The target is a response regulatory domain-containing protein from Sphingomonas.

Target sequence: MCHVLVIEDDFLIADHIIQLIETAGATSFAQAGSQDEAIAEARLRPPAFIMSDVTLSAGTGPHAVRAIIAEQGAMPVIFVTGTPGACHPCHAPMVILEKPINERLLIDTFRRLAPH

The site spans a helical face and a neighboring strand, where hydrophobic side chains lie among acidic and other polar ones. The starting design is a minibinder of 91 residues.

Starting sequence: MVLYIVYIDKDSGNKIEIVVRLEGNRLRIRRKERSKTGTTTPSVIVPVNEEELLKKSNEELLEIYLEILKEKGLIPSPEQISGMEAEFVNQ

This is the structural model for those sequences.
């Protein structure tokens, strides 16, 4: 069982990510489009894995991830972003992948980080 | 191949987004309606014949997909819809 929180406000991009990580073994998903939504969603359904953009229309992915991890403990995180240089704080073992999405790279990275 | 649909629900005034993705012999349909308390995006899976769909033009596919959406209750009657736009996109 691997419930993934996808923090991405673009519905098409989120759908693309969801399709790829389902192929890679994720079993359920939630999408949040803002920092506050992500934090609320994580409280409602605690994720085992976070896929996040960096820049959001309201807040940032890294700040949402920091808040979630502070409340729920460490979990795998992959940032998928067009603004990789703006990923702060984004510390190992978190991984940054650039947009446009490289499908093979995303699937392989997800599989490497997800518990099995 | 992905069909992206956007429309306004006349009753709520909410913007609705739908993605229909052909994944082998199934369609994955995701629907988004943003409310003031949050967003949920359930997936609906519809079995299909991929080989038959791959023979269709985009115009034929649009008609087929819209009928499926109507049958599943994922889009309302035309009088409940404002400003529908539908587009096949590549990803």
């Amino acid at each position: 069982m691997c419930h993934v929180l996808v923090i991405e406000d673009d519905f098409l991009i989120a759908d693309h990510i969801i399709q790829l990580i389902e192929t890679a073994g994720a079993t359920s998903f939630a999408q949040a489009g803002s920092q506050d939504e992500a934090i609320a969603e994580a409280r409602l359904r605690p994720p085992a894995f976070i896929m996040s953009d960096v820049t959001l229309s309201a807040g940032t992915g890294p700040h949402a991830v920091r808040a979630i991890i502070a409340e729920q403990g460490a979990m795998p995180v992959i940032f998928v972003t067009g603004t990789p240089g703006a990923c702060h704080p984004c510390h190992a073992p978190m991984v940054i992948l650039e947009k446009p999405i490289n499908e093979r790279l995303l699937i392989d990275t997800f599989r490497r980080l997800a518990p099995h | 191949m992905v069909l992206y649909i956007v429309y306004i629900d006349k009753d709520s005034g909410n913007k609705i987004e739908i993605v229909v993705r052909l994944e082998g012999n199934r369609l994955r349909i995701r629907r988004k309606e943003r409310s003031k308390t949050g967003t949920t995006t359930p997936s609906v899976i519809v079995p299909v014949n991929e080989e038959e769909l791959l023979k269709k033009s985009n115009e034929e596919l649009l008609e087929i997909y819209l009928e499926i959406l109507k049958e599943k209750g994922l889009i309302p009657s035309p009088e409940q819809i404002s400003g529908m736009e539908a587009e096949f996109v590549n990803q």

The binder presents mainly strands to this site. Its Glu17, Val19, Arg30, Lys32 and Thr41 gather around target Phe11, while its Tyr4 and Gln91 meet target Leu12. Binder Arg21 and Arg30 form salt bridges with target Asp15, and binder Arg26 and Arg28 do so with target Glu22. All structures here are predicted, and every effect comes from comparing computed interfaces, with nothing measured. Each round edits the incumbent, the best binder so far, and is judged against it.

In round 1, the binder with glutamate 17 changed to leucine should bind the target far less avidly than the incumbent. Glu17, on the second strand, rests against target Phe11. Leucine might seem a natural partner for that ring, but the variant has no reliable placement on the target, so contacts cannot explain the loss.

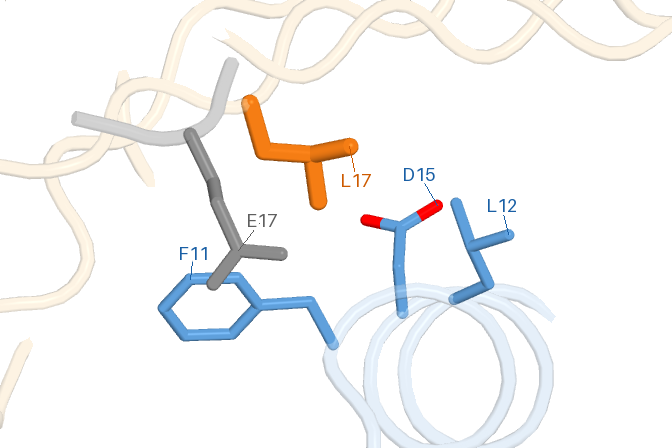
Glutamate 17 to leucine, with the old side chain gray, the new one orange, and target Phe11, Leu12 and Asp15 blue. Dashes in these pictures mark polar contacts in a single prediction; the description keeps to bonds found in a majority of the models.

If the binder undergoes tyrosine 4 to serine, arginine 28 to methionine and arginine 30 to glutamate in round 2, its complex is predicted to form far less readily. The edits remove the ring that meets target Leu12 and positive charges paired with target Glu22 and Asp15. Glutamate may also repel the target's aspartate, but the binding mode is uncertain and no edit is isolated.

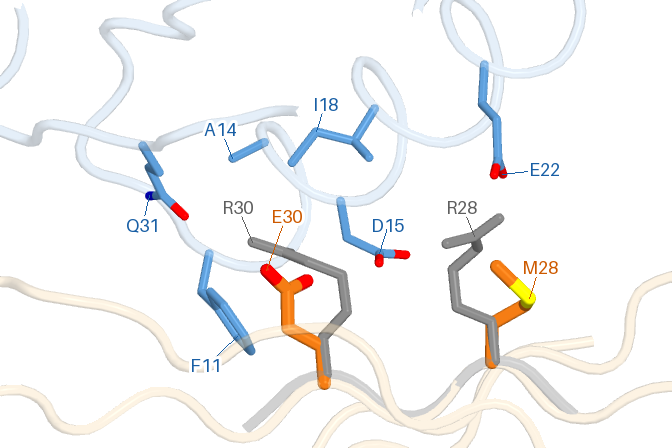
Arginine 30 to glutamate and arginine 28 to methionine, overlaid on the earlier pose, with target Phe11, Asp15 and Glu22.

Once round 3 changes tyrosine 4 to valine, glutamate 17 to leucine and arginine 30 to histidine, the modelled interaction is severely undermined. The original side chains touch target Leu12, Phe11 and Asp15, and their replacements cannot be placed with confidence. Leu17 is already damaging alone, so the cost of the other edits is unknown.

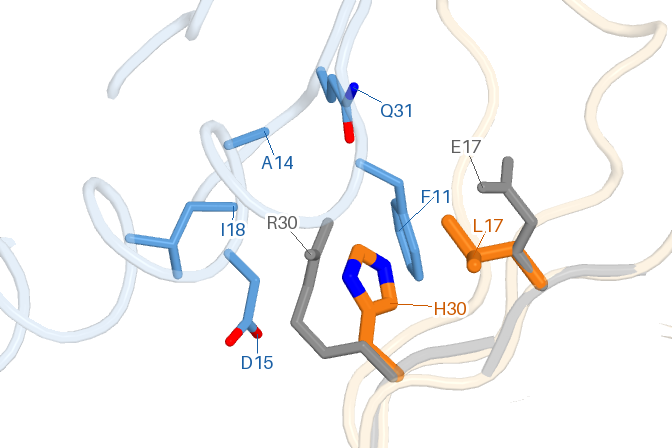
Arginine 30 to histidine and glutamate 17 to leucine, overlaid on the earlier pose, with target Phe11, Asp15 and Gln31.

All told, the valine 19 to tyrosine variant of round 4 is expected to bind far more weakly. Val19 sits on the second strand against target Phe11 and Asp15. No dependable complex emerges with tyrosine, whose ring may be too large for the space valine fills.

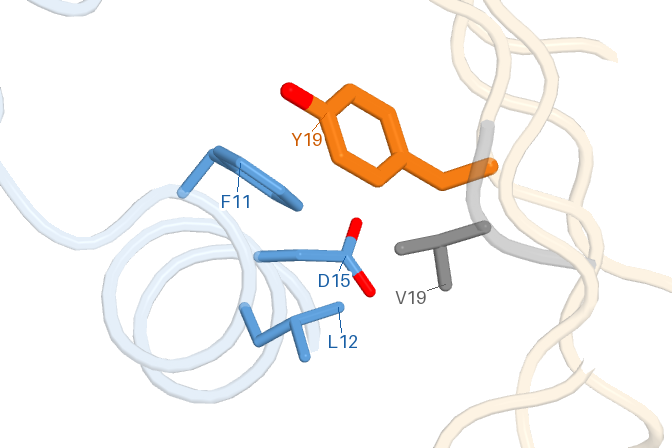
Valine 19 to tyrosine, beside target Phe11, Leu12 and Asp15.

In round 5, the binder with arginine 21 changed to tyrosine should bind far less avidly. Arg21, further along the same strand, pairs with target Asp15 and lies against target Gln19. The variant's position is unresolved, but a neutral ring cannot replace the salt bridge, which probably contributes to the loss.

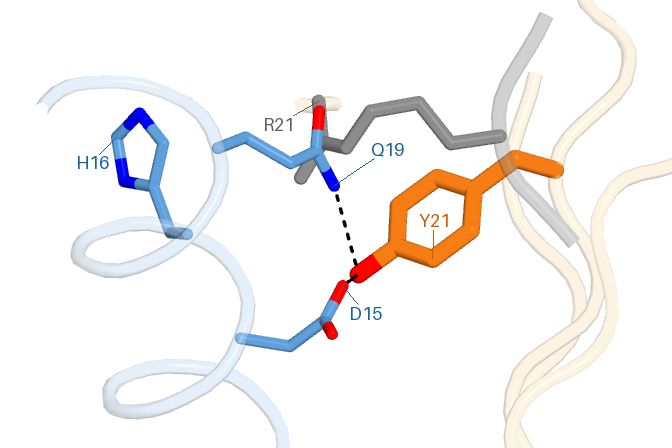
Arginine 21 to tyrosine, near target Asp15, His16 and Gln19.

If round 6 instead changes arginine 21 to isoleucine, the complex is expected to form less readily, though the drop is milder than with tyrosine. Again no clear binding mode appears. Isoleucine generally suits a strand, so the two results suggest that reach and positive charge toward target Asp15 matter here.

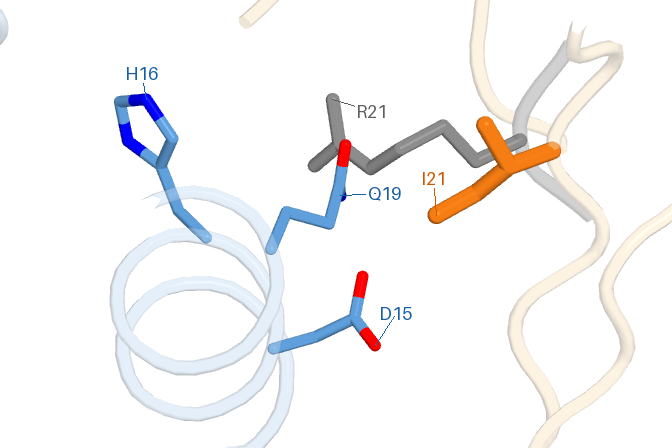
Arginine 21 to isoleucine, near target Asp15, His16 and Gln19.

Once round 7 converts arginine 30 to tyrosine, the predicted interaction is greatly weakened. Arg30, on the third strand, touches target Phe11, pairs with target Asp15 and hydrogen-bonds to target Gln31. A rigid ring may fit poorly among them, although the modelled complex is too uncertain to show this.

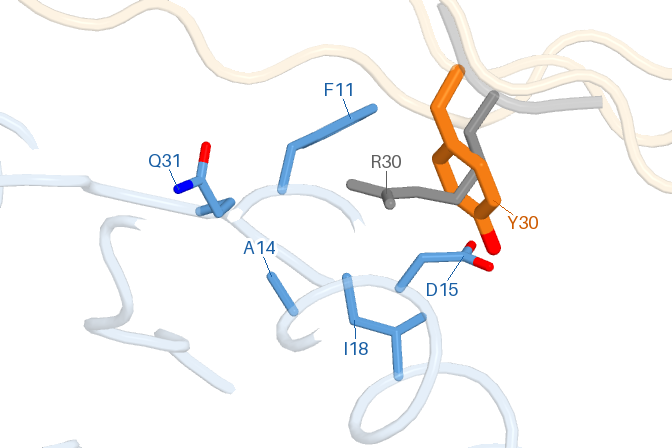
Arginine 30 to tyrosine, among target Phe11, Asp15, Ile18 and Gln31.

Overall, the glutamate 23 to arginine variant of round 8 is predicted to bind about as well as the incumbent. Glu23, on the second strand, lies near the like charge of target Glu22, whereas arginine only grazes target Gln19 and Thr23. The apparent repulsion seems to cost little, and the starting design remains the incumbent.

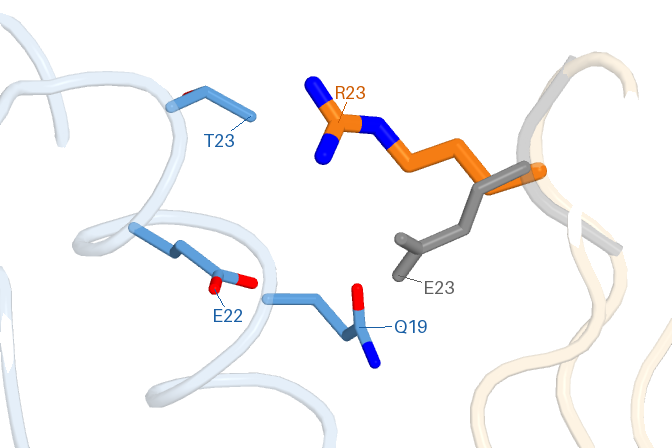
Glutamate 23 to arginine, with target Gln19, Glu22 and Thr23.

In round 9, the binder with arginine 30 changed to leucine should bind more avidly. Leucine gives up the salt bridge and hydrogen bond, but stays against target Phe11 and Asp15 and reaches target Phe29. Binder Lys32 now hydrogen-bonds to target Gln31 and pairs with target Glu37. A medium-sized aliphatic side chain probably suits the target's phenylalanines while its neighbor takes on the polar work. Leu30 is carried forward.

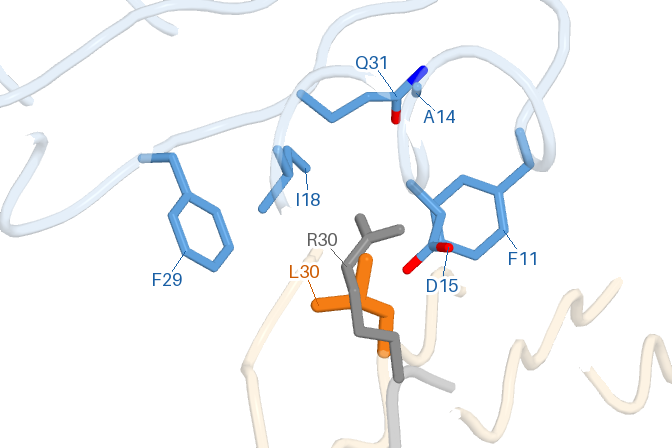
Arginine 30 to leucine, among target Phe11, Asp15, Phe29 and Gln31.

If the binder undergoes lysine 32 to arginine, serine 43 to methionine and glutamate 87 to arginine in round 10, its complex is predicted to form more readily. Arg32 keeps contact with target Phe11 and Gln31, exchanging the salt bridge to target Glu37 for a hydrogen bond to the backbone of target Asp9. Binder Thr39 now bonds to that glutamate. On the fifth strand, Met43 settles against target Phe29, which serine only brushes, while Arg87 on the sixth skims target Leu12. The credit cannot be divided, and all three edits join the incumbent.

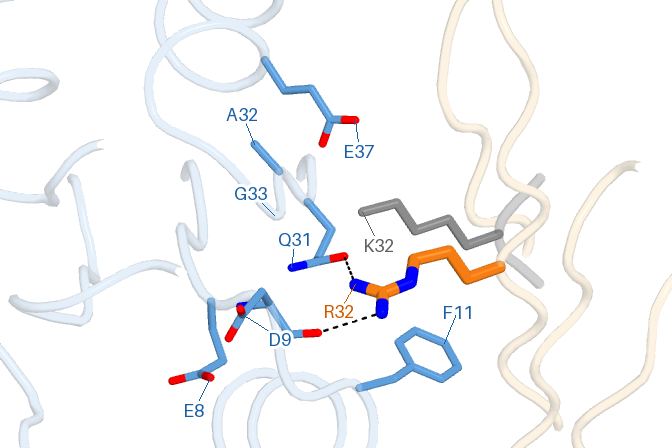
Lysine 32 to arginine, with target Asp9, Phe11, Gln31 and Glu37.

Once round 11 changes threonine 41 to tryptophan, the computed interaction is badly undermined. Thr41, in a binder loop, now rests on target Gln31. Tryptophan adds contact with target Phe11 and Ala32 and bonds to the backbone of target Gln31. However, binder Leu30 and Met43 leave target Phe29, and binder Arg32 loses its bond to target Gln31, suggesting that the bulky indole displaces its neighbors.

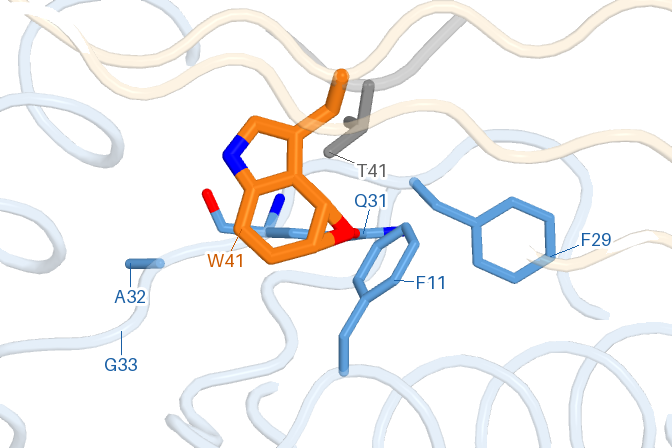
Threonine 41 to tryptophan, with target Phe11, Phe29, Gln31 and Ala32.

Taken together, tyrosine 4 to isoleucine, glutamate 17 to isoleucine and threonine 41 to leucine give a round 12 variant expected to bind far more weakly. Aliphatic side chains replace those meeting target Leu12, Phe11 and Gln31. With no trustworthy arrangement of the complex, the loss cannot be traced to one edit.

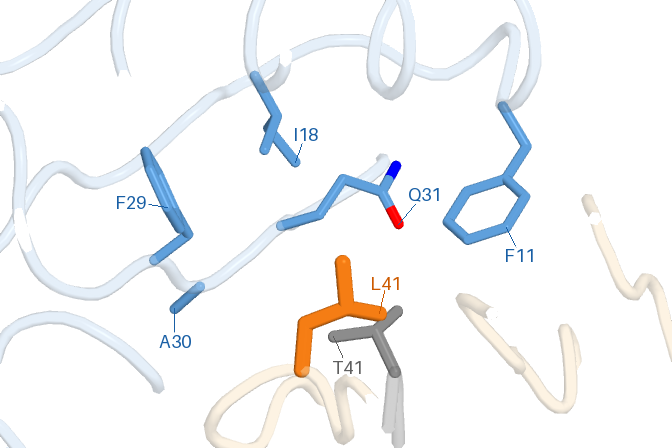
Threonine 41 to leucine, near target Phe11, Ile18, Phe29 and Gln31.

In round 13, the binder with arginine 32 changed to leucine should bind far less avidly. This third-strand position still touches target Phe11, but leucine cannot hydrogen-bond to target Asp9 or Gln31, and binder Leu30 slips off target Phe29. Hydrophobic contact alone appears insufficient here.

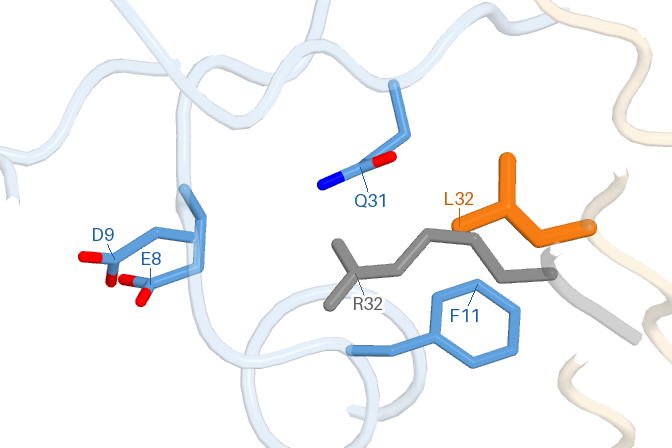
Arginine 32 to leucine, beside target Glu8, Asp9, Phe11 and Gln31.

If round 14 changes arginine 32 to histidine, the complex is expected to form far less readily. Histidine retains the contacts with target Phe11 and Gln31 but misses the backbone of target Asp9. Binder Leu30 and Thr39 also lose target Phe29 and Glu37, respectively. Both replacements at this position point to the value of arginine's long polar reach.

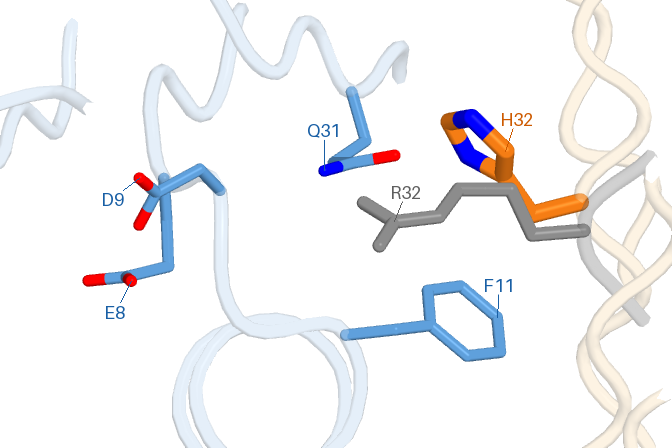
Arginine 32 to histidine, beside target Glu8, Asp9, Phe11 and Gln31.

Once round 15 changes arginine 28 to tryptophan, leucine 30 to valine and threonine 41 to tryptophan, the predicted interaction is sharply weakened. The edits remove a salt bridge to target Glu22 and shorten a side chain that reaches target Phe29, and no credible binding mode results. Trp41 is harmful alone, leaving the share of the others unclear.

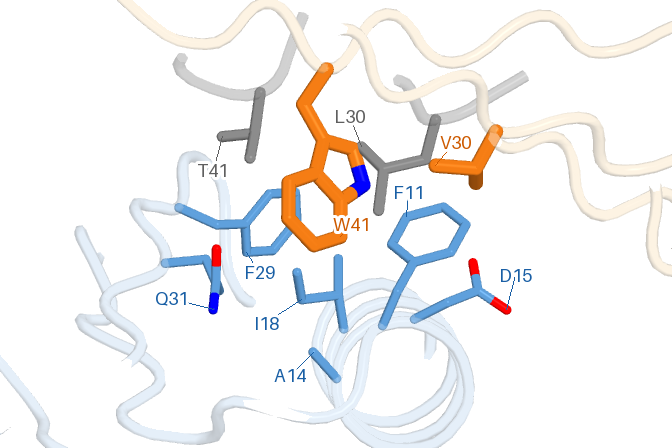
Threonine 41 to tryptophan and leucine 30 to valine, with target Phe11, Asp15, Phe29 and Gln31.

All told, the threonine 41 to tyrosine variant of round 16 is predicted to bind far more strongly. Tyrosine keeps contact with target Gln31, adds target Phe11, and hydrogen-bonds to the target's Glu37 and Gly33 backbone. Binder Arg28 gains a bond to the backbone of target Asp15, although binder Arg32 releases target Gln31. A ring with a polar tip seems to match this mixed surface, and Tyr41 enters the incumbent.

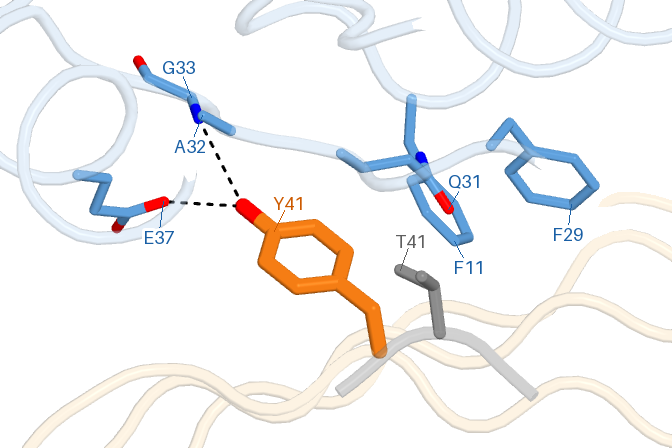
Threonine 41 to tyrosine, with target Phe11, Gln31, Gly33 and Glu37.

In round 17, the binder with tyrosine 41 changed to phenylalanine should bind far less avidly. The ring lies against target Phe11, Ile18, Ala30 and Gln31, but the bonds to target Gly33 and Glu37 vanish, and binder Leu30 and Met43 lose target Phe29. Only the hydroxyl is removed, so it probably anchors the ring in a position compatible with the surrounding packing.

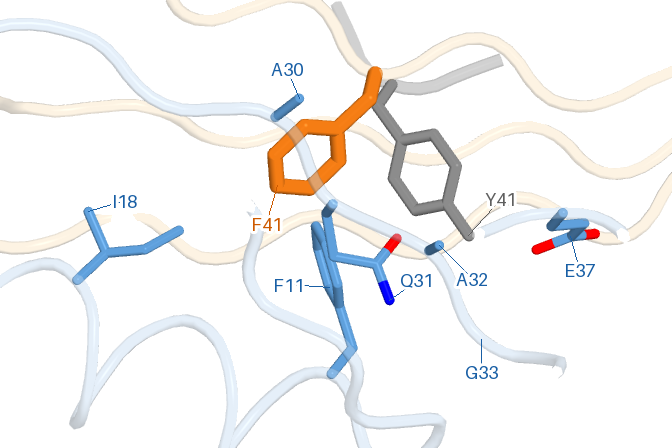
Tyrosine 41 to phenylalanine, with target Phe11, Ile18, Gln31, Gly33 and Glu37.

If the binder undergoes aspartate 9 to threonine, leucine 30 to arginine and glutamine 91 to leucine in round 18, its complex is predicted to form less readily. Binder position 9 makes no lasting contact in either form. Arg30 recovers its polar partners but lacks target Phe29, and Leu91 keeps target His16 while losing hydrogen bonds to target Leu12 and Asp15. The result agrees with round 9, though no edit is isolated here.

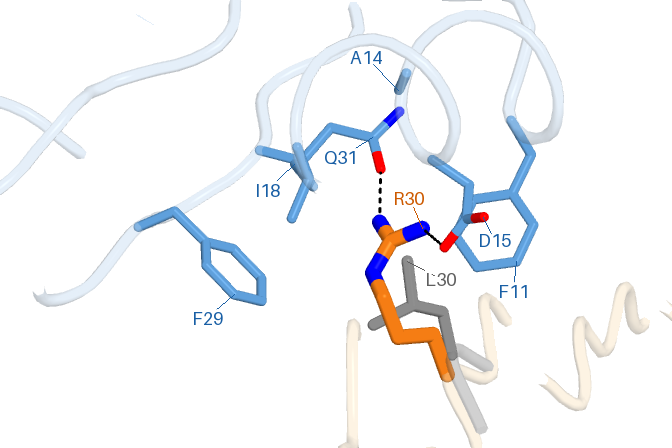
Leucine 30 to arginine, among target Phe11, Asp15, Ile18, Phe29 and Gln31.

Once round 19 changes arginine 31 to glutamine, the modelled interaction is severely undermined. This third-strand residue scarcely meets target Phe11, and glutamine adds only a glancing contact with target Gln31, so its own contacts do not explain the drop. The effect may be indirect, since binder Leu30, Thr39 and Tyr41 lose target Phe29, Glu37 and Phe11, respectively.

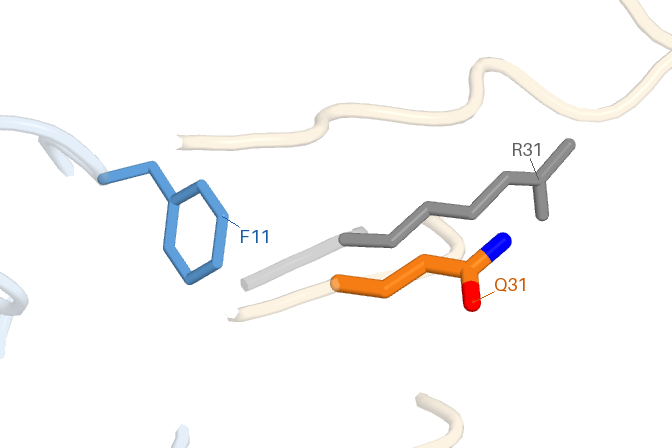
Arginine 31 to glutamine, near target Phe11.

The best design overall is that of round 16, which carries Leu30, Arg32, Tyr41, Met43 and Arg87. It is predicted to bind far more strongly than the start, with a confidently modelled interface.

Final sequence: MVLYIVYIDKDSGNKIEIVVRLEGNRLRILRRERSKTGTTYPMVIVPVNEEELLKKSNEELLEIYLEILKEKGLIPSPEQISGMEARFVNQ

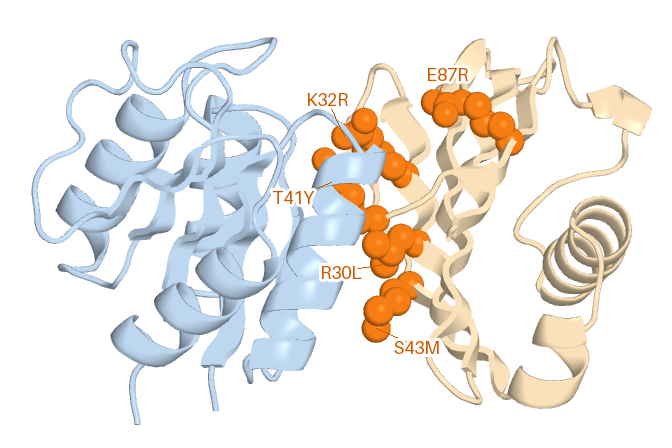
The whole final complex, with the target pale blue, the binder pale orange, and side chains that differ from the start as orange spheres.

The predictions favor a binder that surrounds target Phe11, covers target Phe29 and secures this packing with polar contacts. The clearest preferences on the binder are leucine at 30 against both rings, tyrosine at 41 with its hydroxyl toward target Gly33 and Glu37, and a long, positive side chain at 32, where arginine reaches target Asp9. They also favor keeping the binder's small Val19, its Arg21 opposite target Asp15, and its Glu17 and Arg31, whose roles are less clear. Binder Tyr4, Arg28, Met43 and Gln91 make plausible supporting contacts but are tested only in combination.

The predictions disfavor tyrosine at binder positions 19, 21 and 30, leucine at 17, shorter neutral side chains at 21 and 32, and tryptophan or phenylalanine at 41. Added hydrophobic surface appears to help only where it fits without disturbing neighboring packing and the target's polar groups still find partners.